# An antibody Fv against a Prevotella helix-turn-helix regulator

The binder, an antibody Fv, covers two helices and the short loop between them on a helix-turn-helix transcriptional regulator from Prevotella. The structures and binding changes described here are computed, and none has been confirmed by measurement.

Target sequence: MSRNENRKQIGKLLSHKREEKGITIEQLAIKTGLSETNLKRIEEGRYNIGVDMLMNIINALETKILLV

Starting design: VH: QVQLVQSGAEVKKPGSSVKVSCKASGGSFSSALIIWVRQAPGQGLEWMGRILLIDGFENYAQKFQGRVTITADKSTTTAYMELSSLRSEDTAVYYCARTDIPGSNYKRVDWGQGTLVTVSS VL: DIQMTQSPSTLSASVGDRVTITCRASQSIDDNLAWYQQKPGKAPKLLIYKASNLQSGVPSRFSGSGSGTEFTLTISSLQPDDFATYYCQQYDNIPYTFGQGTKLEIK

In silico complex, binder last:
Amino acid sequence: MSRNENRKQIGKLLSHKREEKGITIEQLAIKTGLSETNLKRIEEGRYNIGVDMLMNIINALETKILLV
Amino acid sequence: QVQLVQSGAEVKKPGSSVKVSCKASGGSFSSALIIWVRQAPGQGLEWMGRILLIDGFENYAQKFQGRVTITADKSTTTAYMELSSLRSEDTAVYYCARTDIPGSNYKRVDWGQGTLVTVSS
Amino acid sequence: DIQMTQSPSTLSASVGDRVTITCRASQSIDDNLAWYQQKPGKAPKLLIYKASNLQSGVPSRFSGSGSGTEFTLTISSLQPDDFATYYCQQYDNIPYTFGQGTKLEIK
């Protein structure tokens, strides 16, 4: 089991939401100020993002985090 | 070829604000990313913030959060940087720069000529 | 913030010398690195983007290499026009921080 499974789960959710909204990696990179390669690392779970960076992405995707 | 022409030098008192303009000619203004960088005398380059012109999305370096506002006016193809609560440490040359979208990979960067802002009592 | 550290801070060299300037990032930035040249009283000039791609109009004696955290700028045979200050800049994440600069001086 990967020690970064939490990052992979979050990355997968971000990727799915981005694709659902029809937003490309390039477009999200431009909006967030993250490089395309950084965003790819994030979506693949290969980058440990902090809360502020996560919210930057969430806001750029015009979505919300819901705890259930 | 993109040309960026900045407003002229200014002398300001501590506690005041300065607003530097950056007028673009040539190329597409609406598809550009405008960044602001400053350089204190004898010092290195310091990134301040940016604006994405298509959406008006802004990002600032944390150091300047709350004191800097970057705006743009598409009708005049002009970007602005306003820095408030000026201190002597804000004495610097302020540069605007433009990079093309898509890619945001810094493949091409065009710079303004710089604007000297001097803060003195 | 991603810190960019250049070495050396100052480099003295002669025309014809091969010079190397290094830049280290505090975390991986992949290849999202640019090199700039700046002469006194002028705006910076982009030399290299994406760590190794030479900008149009820049002489082929300039080259860049590296990825991740360590990067180099090399001038293979120094010319009089090359005496300037050089900066690296990362653009992996905001703020797009610069190195402190390397002043290349005539010996």
């Amino acid at each position: 089991m990967s020690r970064n499974e939490n990052r992979k789960q979050i990355g997968k959710l971000l990727s799915h939401k981005r694709e659902e909204k029809g937003i490309t990696i390039e477009q999200l990179a431009i909006k967030t100020g993250l490089s395309e390669t950084n965003l790819k690392r994030i979506e693949e779970g290969r980058y440990n993002i902090g809360v502020d960076m996560l919210m930057n992405i969430i806001n750029a995707l015009e979505t919300k985090i819901l705890l259930v | 070829q993109v040309q960026l022409v900045q407003s002229g030098a200014e002398v300001k008192k501590p506690g005041s604000s300065v607003k530097v303009s950056c007028k673009a000619s040539g190329g597409s203004f609406s598809s550009a990313l405008i960044i602001w960088v400053r350089q204190a005398p004898g010092q290195g380059l310091e990134w301040m913030g940016r604006i994405l012109l298509i959406d008006g999305f802004e990002n600032y370096a944390q150091k300047f959060q709350g004191r800097v506002t970057i705006t743009a006016d598409k009708s005049t193809t002009t970007a602005y940087m306003e820095l408030s609560s000026l201190r002597s440490e804000d004495t610097a040359v302020y540069y605007c720069a433009r990079t093309d979208i898509p890619g945001s990979n810094y493949k091409r960067v065009d710079w303004g000529q710089g604007t000297l802002v001097t803060v003195s009592s | 913030d991603i810190q960019m550290t250049q070495s050396p801070s100052t480099l003295s060299a002669s025309v014809g010398d091969r010079v190397t300037i290094t830049c280290r990032a505090s975390q991986s930035i992949d290849d999202n690195l640019a090199w700039y040249q700046q002469k006194p009283g002028k705006a910076p000039k982009l030399l290299i983007y994406k760590a190794s791609n030479l900008q149009s109009g820049v002489p082929s004696r300039f080259s860049g290499s590296g990825s991740g955290t360590e990067f180099t700028l090399t001038i293979s045979s120094l010319q009089p026009d090359d005496f300037a200050t050089y900066y690296c800049q990362q653009y992996d994440n905001i703020p797009y921080t610069f190195g402190q600069g390397t002043k290349l001086e005539i010996k």

The heavy chain meets Glu26, Ile30 and Lys31 in the first of these helices. The light chain follows the loop from Gly33 to Ser35 and reaches Thr37, Asn38 and Arg41 in the next. Binder residues carry H: or L: and are numbered sequentially along each chain; unprefixed residues are the target's. Each round is compared with the reference, the best design so far.

## Round 1: H:I54T/H:F57Y/L:I94L

This combination is predicted to be tolerated, and the reference stays. In CDR-H2, H:Phe57 rests against Lys31; tyrosine also reaches Asn59 and Ala60 and hydrogen-bonds to Asn56. Position H:54 makes no lasting contact either way, and L:Leu94 meets Gly33 as isoleucine does. The added contacts bring no net gain.

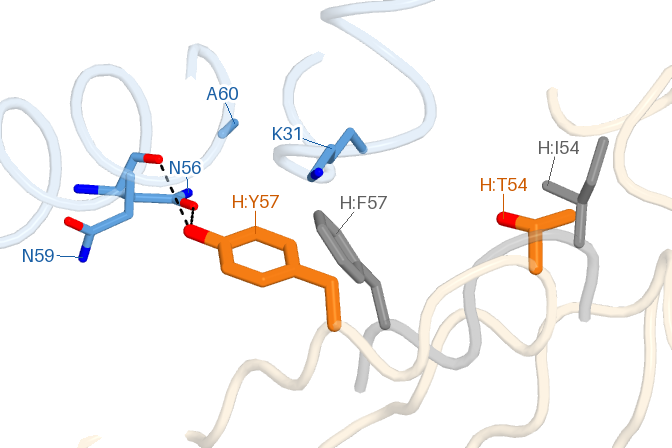
H:F57Y and H:I54T with Lys31, Asn56, Asn59 and Ala60, showing old side chains in gray, new ones in orange and target residues in blue. The close-ups each come from a single predicted structure, whose polar contacts are dashed; the text goes by what most predictions agree on, which may be fewer bonds.

## Round 2: H:S104A/L:D30Y/L:N93Q

Predicted affinity falls sharply, and the model cannot place the binder reliably. In the reference, L:Asp30 of CDR-L1 hydrogen-bonds to Thr37 and forms a salt bridge with Arg41, L:Asn93 touches Leu34, and H:Ser104 has no steady partner. Losing the charge pair is a plausible cause, though no edit is isolated.

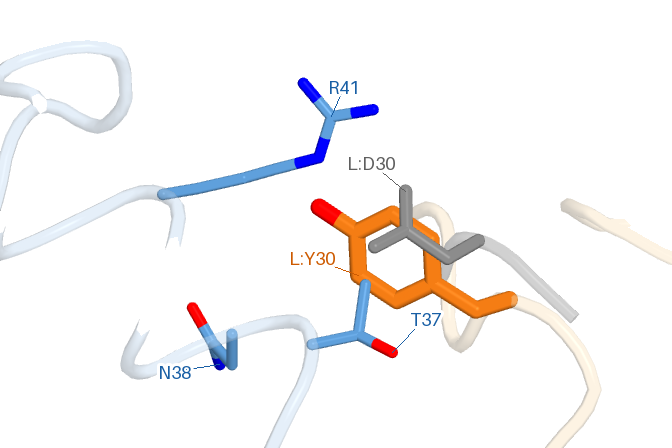
L:D30Y with Thr37, Asn38 and Arg41.

## Round 3: L:I94L

Alone, this edit is predicted to destabilize the complex severely. L:Ile94 in CDR-L3 lies against Gly33, and the leucine variant yields no trustworthy arrangement. Side-chain branching may matter so close to the target's backbone, but round 1 tolerates the same leucine, so any such preference depends on context.

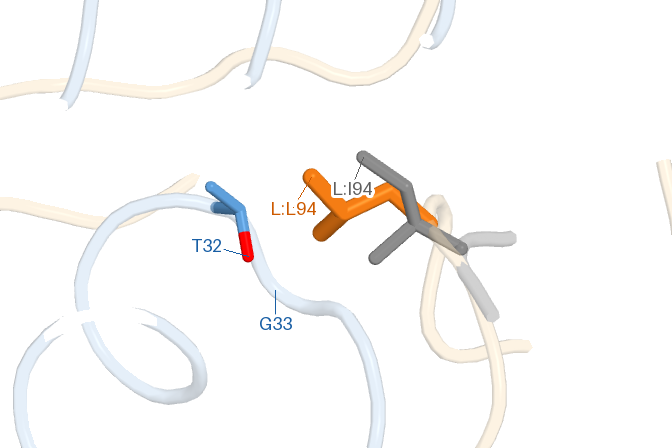
L:I94L with Thr32 and Gly33.

## Round 4: H:I101Y

Predicted binding is essentially unchanged, and the edit is not kept. H:Ile101 in CDR-H3 contacts Ile30. The larger tyrosine spreads across Glu26, Ala29 and Ile30 and hydrogen-bonds to the Glu26 backbone, so this site seems to accept a ring without rewarding it.

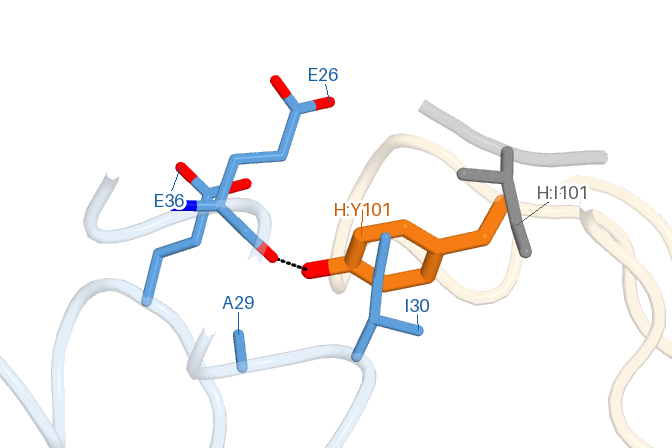
H:I101Y with Glu26, Ala29, Ile30 and Glu36.

## Round 5: H:T99G

The edit is predicted to be advantageous and enters the reference. Neither threonine nor glycine at this CDR-H3 position has a steady target contact, so contacts do not explain the gain. Glycine may let the loop settle into a more suitable shape.

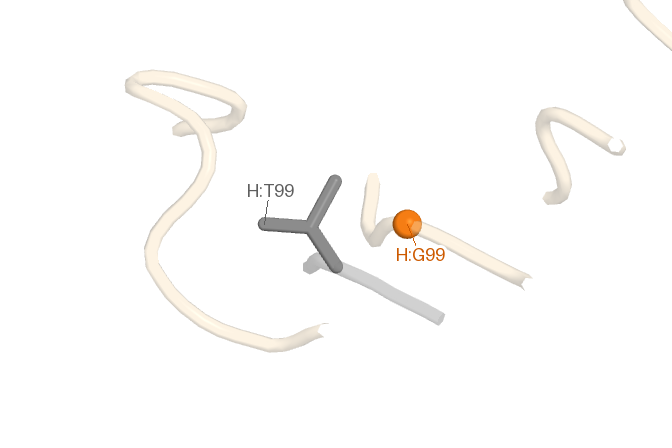
H:T99G, with no target residue close enough to be drawn.

## Round 6: H:L52S/L:D30T/L:N32S

By the model, this variant is far less likely to bind, and its position on the target is uncertain. The edits replace H:Leu52, which lies against Ile30 and Lys31; L:Asp30, which pairs with Arg41; and L:Asn32, which hydrogen-bonds to Ser35 and Thr37. Small hydroxyl side chains probably lack the bulk, charge and reach for these roles.

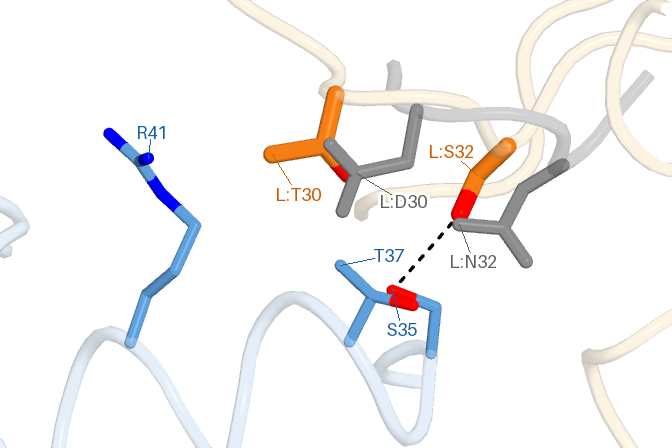
L:D30T and L:N32S with Ser35, Thr37 and Arg41.

## Round 7: L:N32Y

Predicted binding is reduced. Tyrosine lies against Ser35 and Thr37 and keeps asparagine's hydrogen bond to Thr37, but not that to Ser35. Nearby, L:Asp30 loses its salt bridge with Arg41 and L:Asp92 a hydrogen bond to Asn38. The ring appears to disturb a closely fitted polar network.

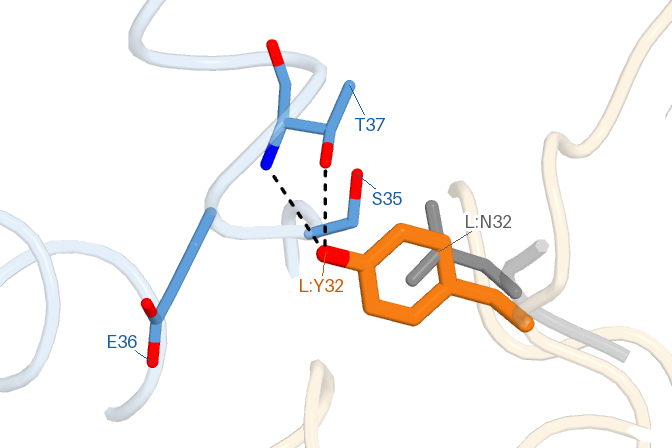
L:N32Y with Ser35, Glu36 and Thr37.

## Round 8: H:F57Y/H:I101Y/H:G103S

Predicted affinity rises, and all three edits are carried forward. H:Tyr57 retains phenylalanine's contacts with Lys31 and Ala60 and adds hydrogen bonding to Asn56. H:Tyr101 only grazes Ile30, while H:Ser103 brushes Glu26 and Glu36, where glycine had no steady contact. Each tyrosine has appeared in a neutral round, but on an earlier reference, so serine cannot be given the credit.

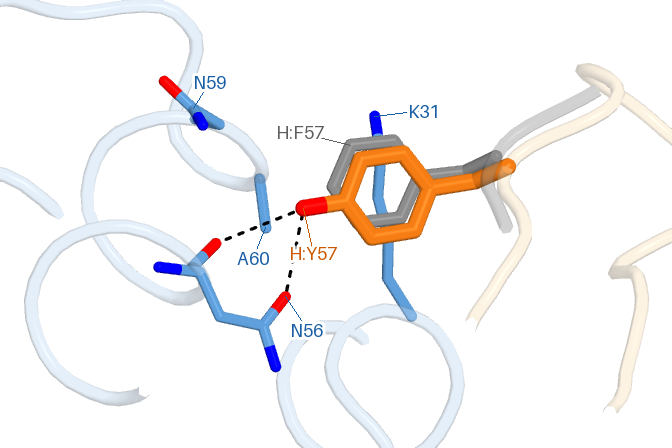
H:F57Y with Lys31, Asn56, Asn59 and Ala60.

## Round 9: H:R50F/H:Y57F/L:Y96W

Together these edits are predicted to stabilize the complex, giving a new reference. In CDR-H2, H:Phe50 trades arginine's hydrogen bond to the Ile30 backbone for contact with Lys31 and Gly33. H:Phe57 gives up bonding to Asn56 but lies along Lys31, Asn59 and Ala60. L:Trp96, like tyrosine, covers Gly33 and bonds to its backbone.

Elsewhere, H:Asn59 gains a hydrogen bond to the Thr32 backbone and L:Asn93 to Tyr47. Against this, H:Leu52 leaves Ile30, L:Asp92 loses a bond to Asn38, and H:Asp55 nears the like-charged Glu62. Aromatic faces plausibly suit the exposed glycine and lysine's aliphatic stem, though the edits' shares are unknown.

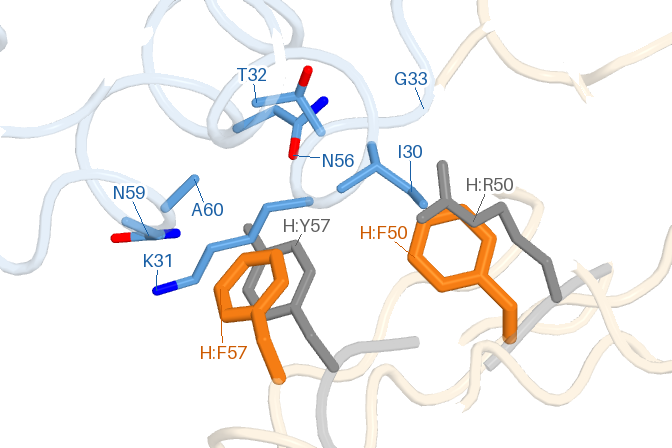
H:Y57F and H:R50F with Ile30, Lys31, Gly33, Asn56, Asn59 and Ala60.

## Round 10: H:L52F/H:D100P/L:N93L

The set is predicted to be highly damaging, and no dependable complex emerges. In the reference, H:Leu52 contacts Lys31, H:Asp100 skims Ile30, and L:Asn93 touches Leu34 and bonds to Tyr47. Leucine cannot supply that bond, phenylalanine may crowd its site, and proline may distort CDR-H3.

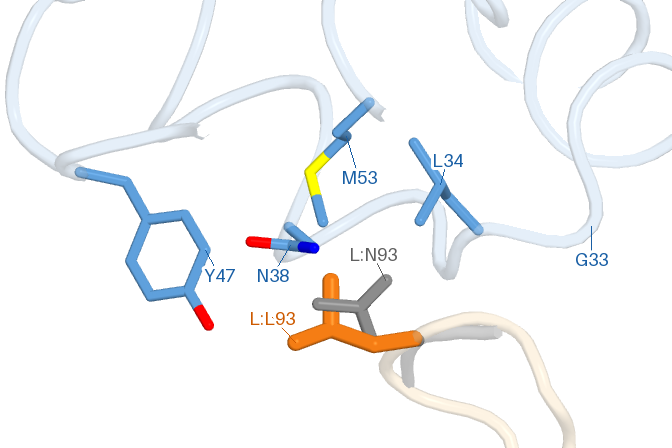
L:N93L with Gly33, Leu34, Asn38, Tyr47 and Met53.

## Round 11: H:D55Q/H:Y106N/L:Q27K

Predicted affinity drops steeply. Glutamine at H:55 escapes the repulsion from Glu62 but forfeits a salt bridge with Lys31. L:Lys27 only brushes Tyr47, to which glutamine hydrogen-bonds, and H:Asn106 loses tyrosine's faint contact with Ile30. H:Leu33 also leaves Ile30 and H:Phe50 leaves Lys31, suggesting a looser hold on that helix.

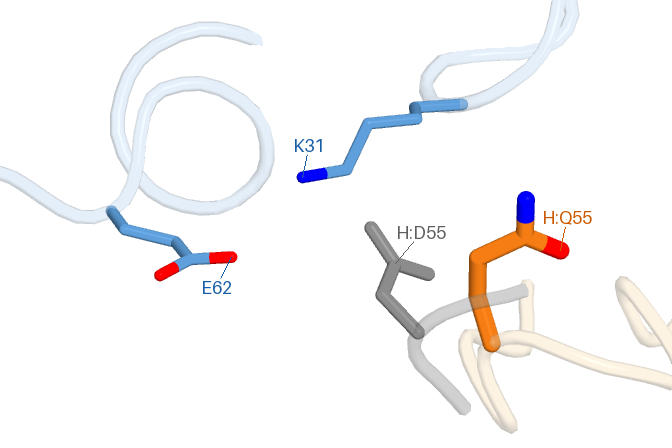
H:D55Q with Lys31 and Glu62.

## Round 12: H:Y106W

The variant is less likely to bind, by the model. H:Tyr106 lies at the edge of Ile30, and tryptophan makes no steady contact. So small a change hardly explains the loss; the larger ring may alter CDR-H3.

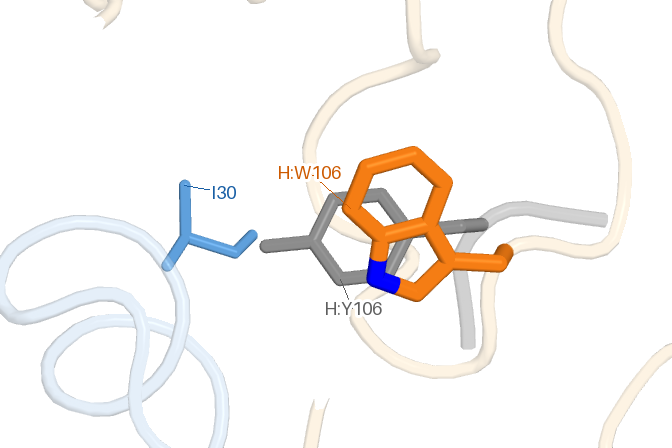
H:Y106W with Ile30.

## Round 13: H:S104W/L:D30L/L:D92Y

Predicted binding is greatly reduced. Neither light-chain position can now form a salt bridge with Arg41. L:Leu30 scarcely reaches it or Thr37. L:Tyr92 keeps the backbone bonds to Ser35 and Asn38 and hydrogen-bonds to Arg41, but loses the side-chain bond to Ser35. H:Trp104 trades serine's bond to Glu36 for contact with Ile30, which H:Leu52 also regains. The new contacts apparently cannot offset the lost polar ones.

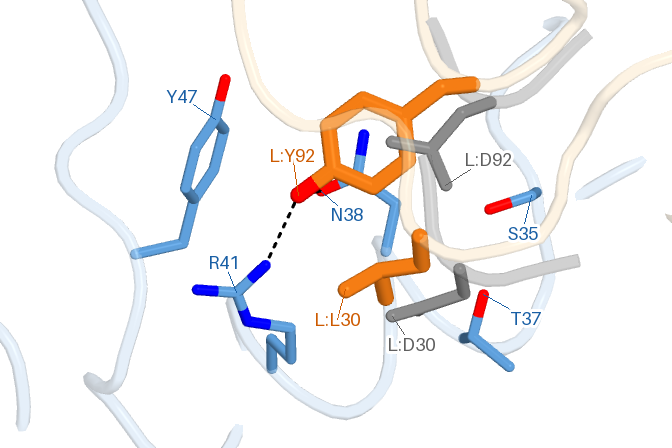
L:D92Y and L:D30L with Ser35, Thr37, Asn38, Arg41 and Tyr47.

## Round 14: L:D30P

Proline is predicted to destabilize the complex strongly. It touches Thr37 but offers neither aspartate's hydrogen bond nor its charge. Although H:Leu52 regains Ile30, L:Asn32 loses its bond to Thr37 and L:Asp92 its salt bridge with Arg41, suggesting that L:Asp30 supports its neighbors.

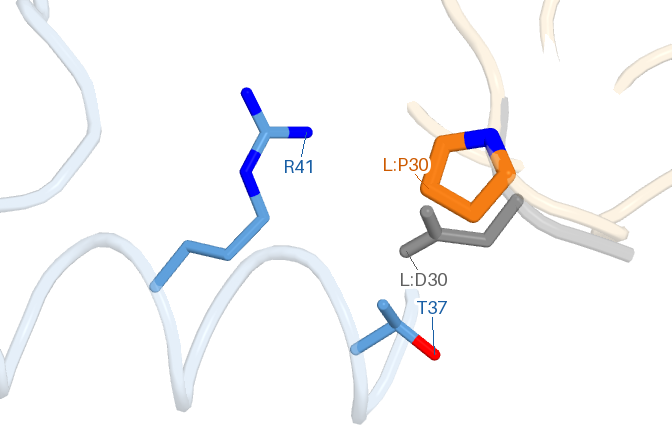
L:D30P with Thr37 and Arg41.

## Round 15: L:D30Q

Predicted affinity falls a long way. Glutamine preserves the hydrogen bond to Thr37 and lies against Arg41, but cannot form the salt bridge. Every replacement tried here is uncharged and belongs to a much poorer design, which points to charge as the key property.

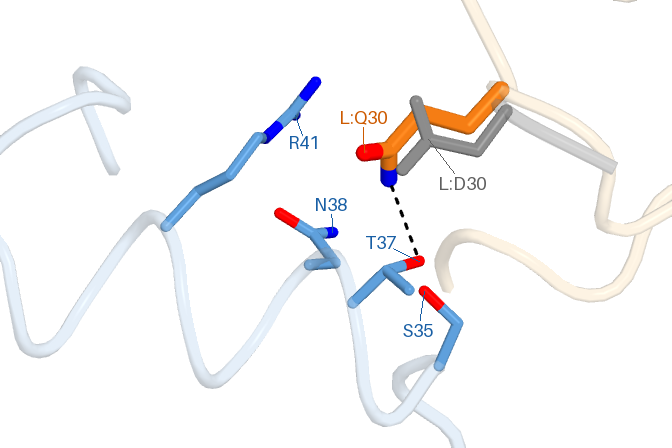
L:D30Q with Ser35, Thr37, Asn38 and Arg41.

## Round 16: H:L33A

The edit is predicted to be tolerated, without displacing the reference. Alanine in CDR-H1 loses leucine's contact with Ile30, and H:Phe50 leaves Lys31. H:Leu52 now meets Ile30, which may compensate.

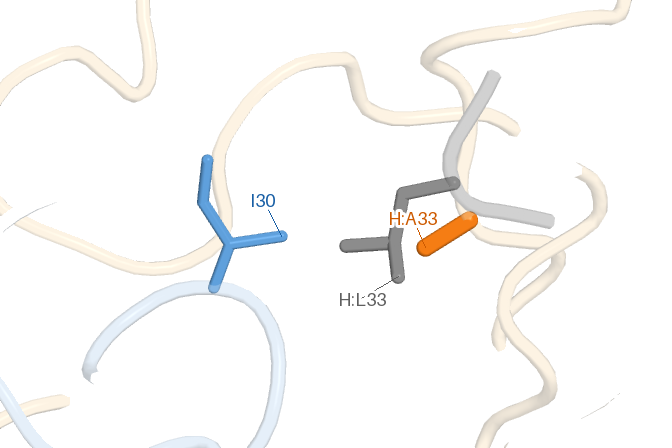
H:L33A with Ile30.

## What the target wants from a binder

The best design is that of round 9, differing from the start by H:R50F/H:T99G/H:I101Y/H:G103S/L:Y96W. Its predicted binding is greatly improved, with moderate confidence in the modelled interface.

Final design: VH: QVQLVQSGAEVKKPGSSVKVSCKASGGSFSSALIIWVRQAPGQGLEWMGFILLIDGFENYAQKFQGRVTITADKSTTTAYMELSSLRSEDTAVYYCARGDYPSSNYKRVDWGQGTLVTVSS VL: DIQMTQSPSTLSASVGDRVTITCRASQSIDDNLAWYQQKPGKAPKLLIYKASNLQSGVPSRFSGSGSGTEFTLTISSLQPDDFATYYCQQYDNIPWTFGQGTKLEIK

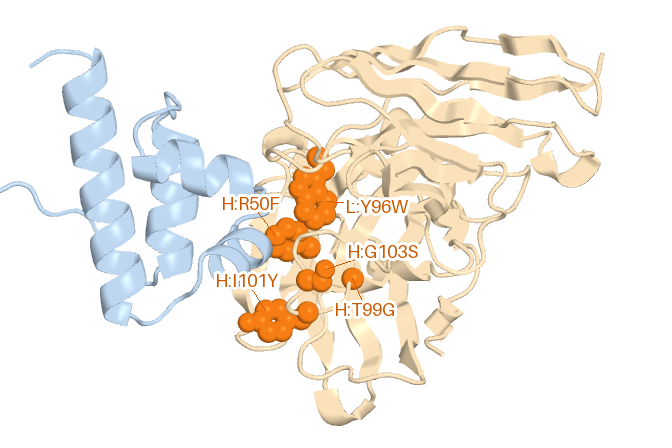
The final complex, with the target pale blue, the binder pale orange and side chains that differ from the start as orange spheres.

The predictions most clearly favor a negative charge at L:30, facing Arg41, together with L:Asp92 and the compact amide of L:Asn32, which bond to Ser35 and neighboring residues. Around Gly33 and Lys31 they favor aromatic side chains at H:50, H:57 and L:96, although that evidence comes from combined edits. H:Asp55 pairs with Lys31 and is probably worth keeping, as are H:Leu52 and L:Ile94. Coverage of Ile30 is more forgiving at H:33 and H:101, and glycine is favored at H:99.

The predictions argue against neutralizing L:Asp30, placing a bulky ring at L:32, or enlarging H:Tyr106 to tryptophan. Added contacts do not by themselves improve predicted binding, especially when they come at the cost of charge pairing with Arg41.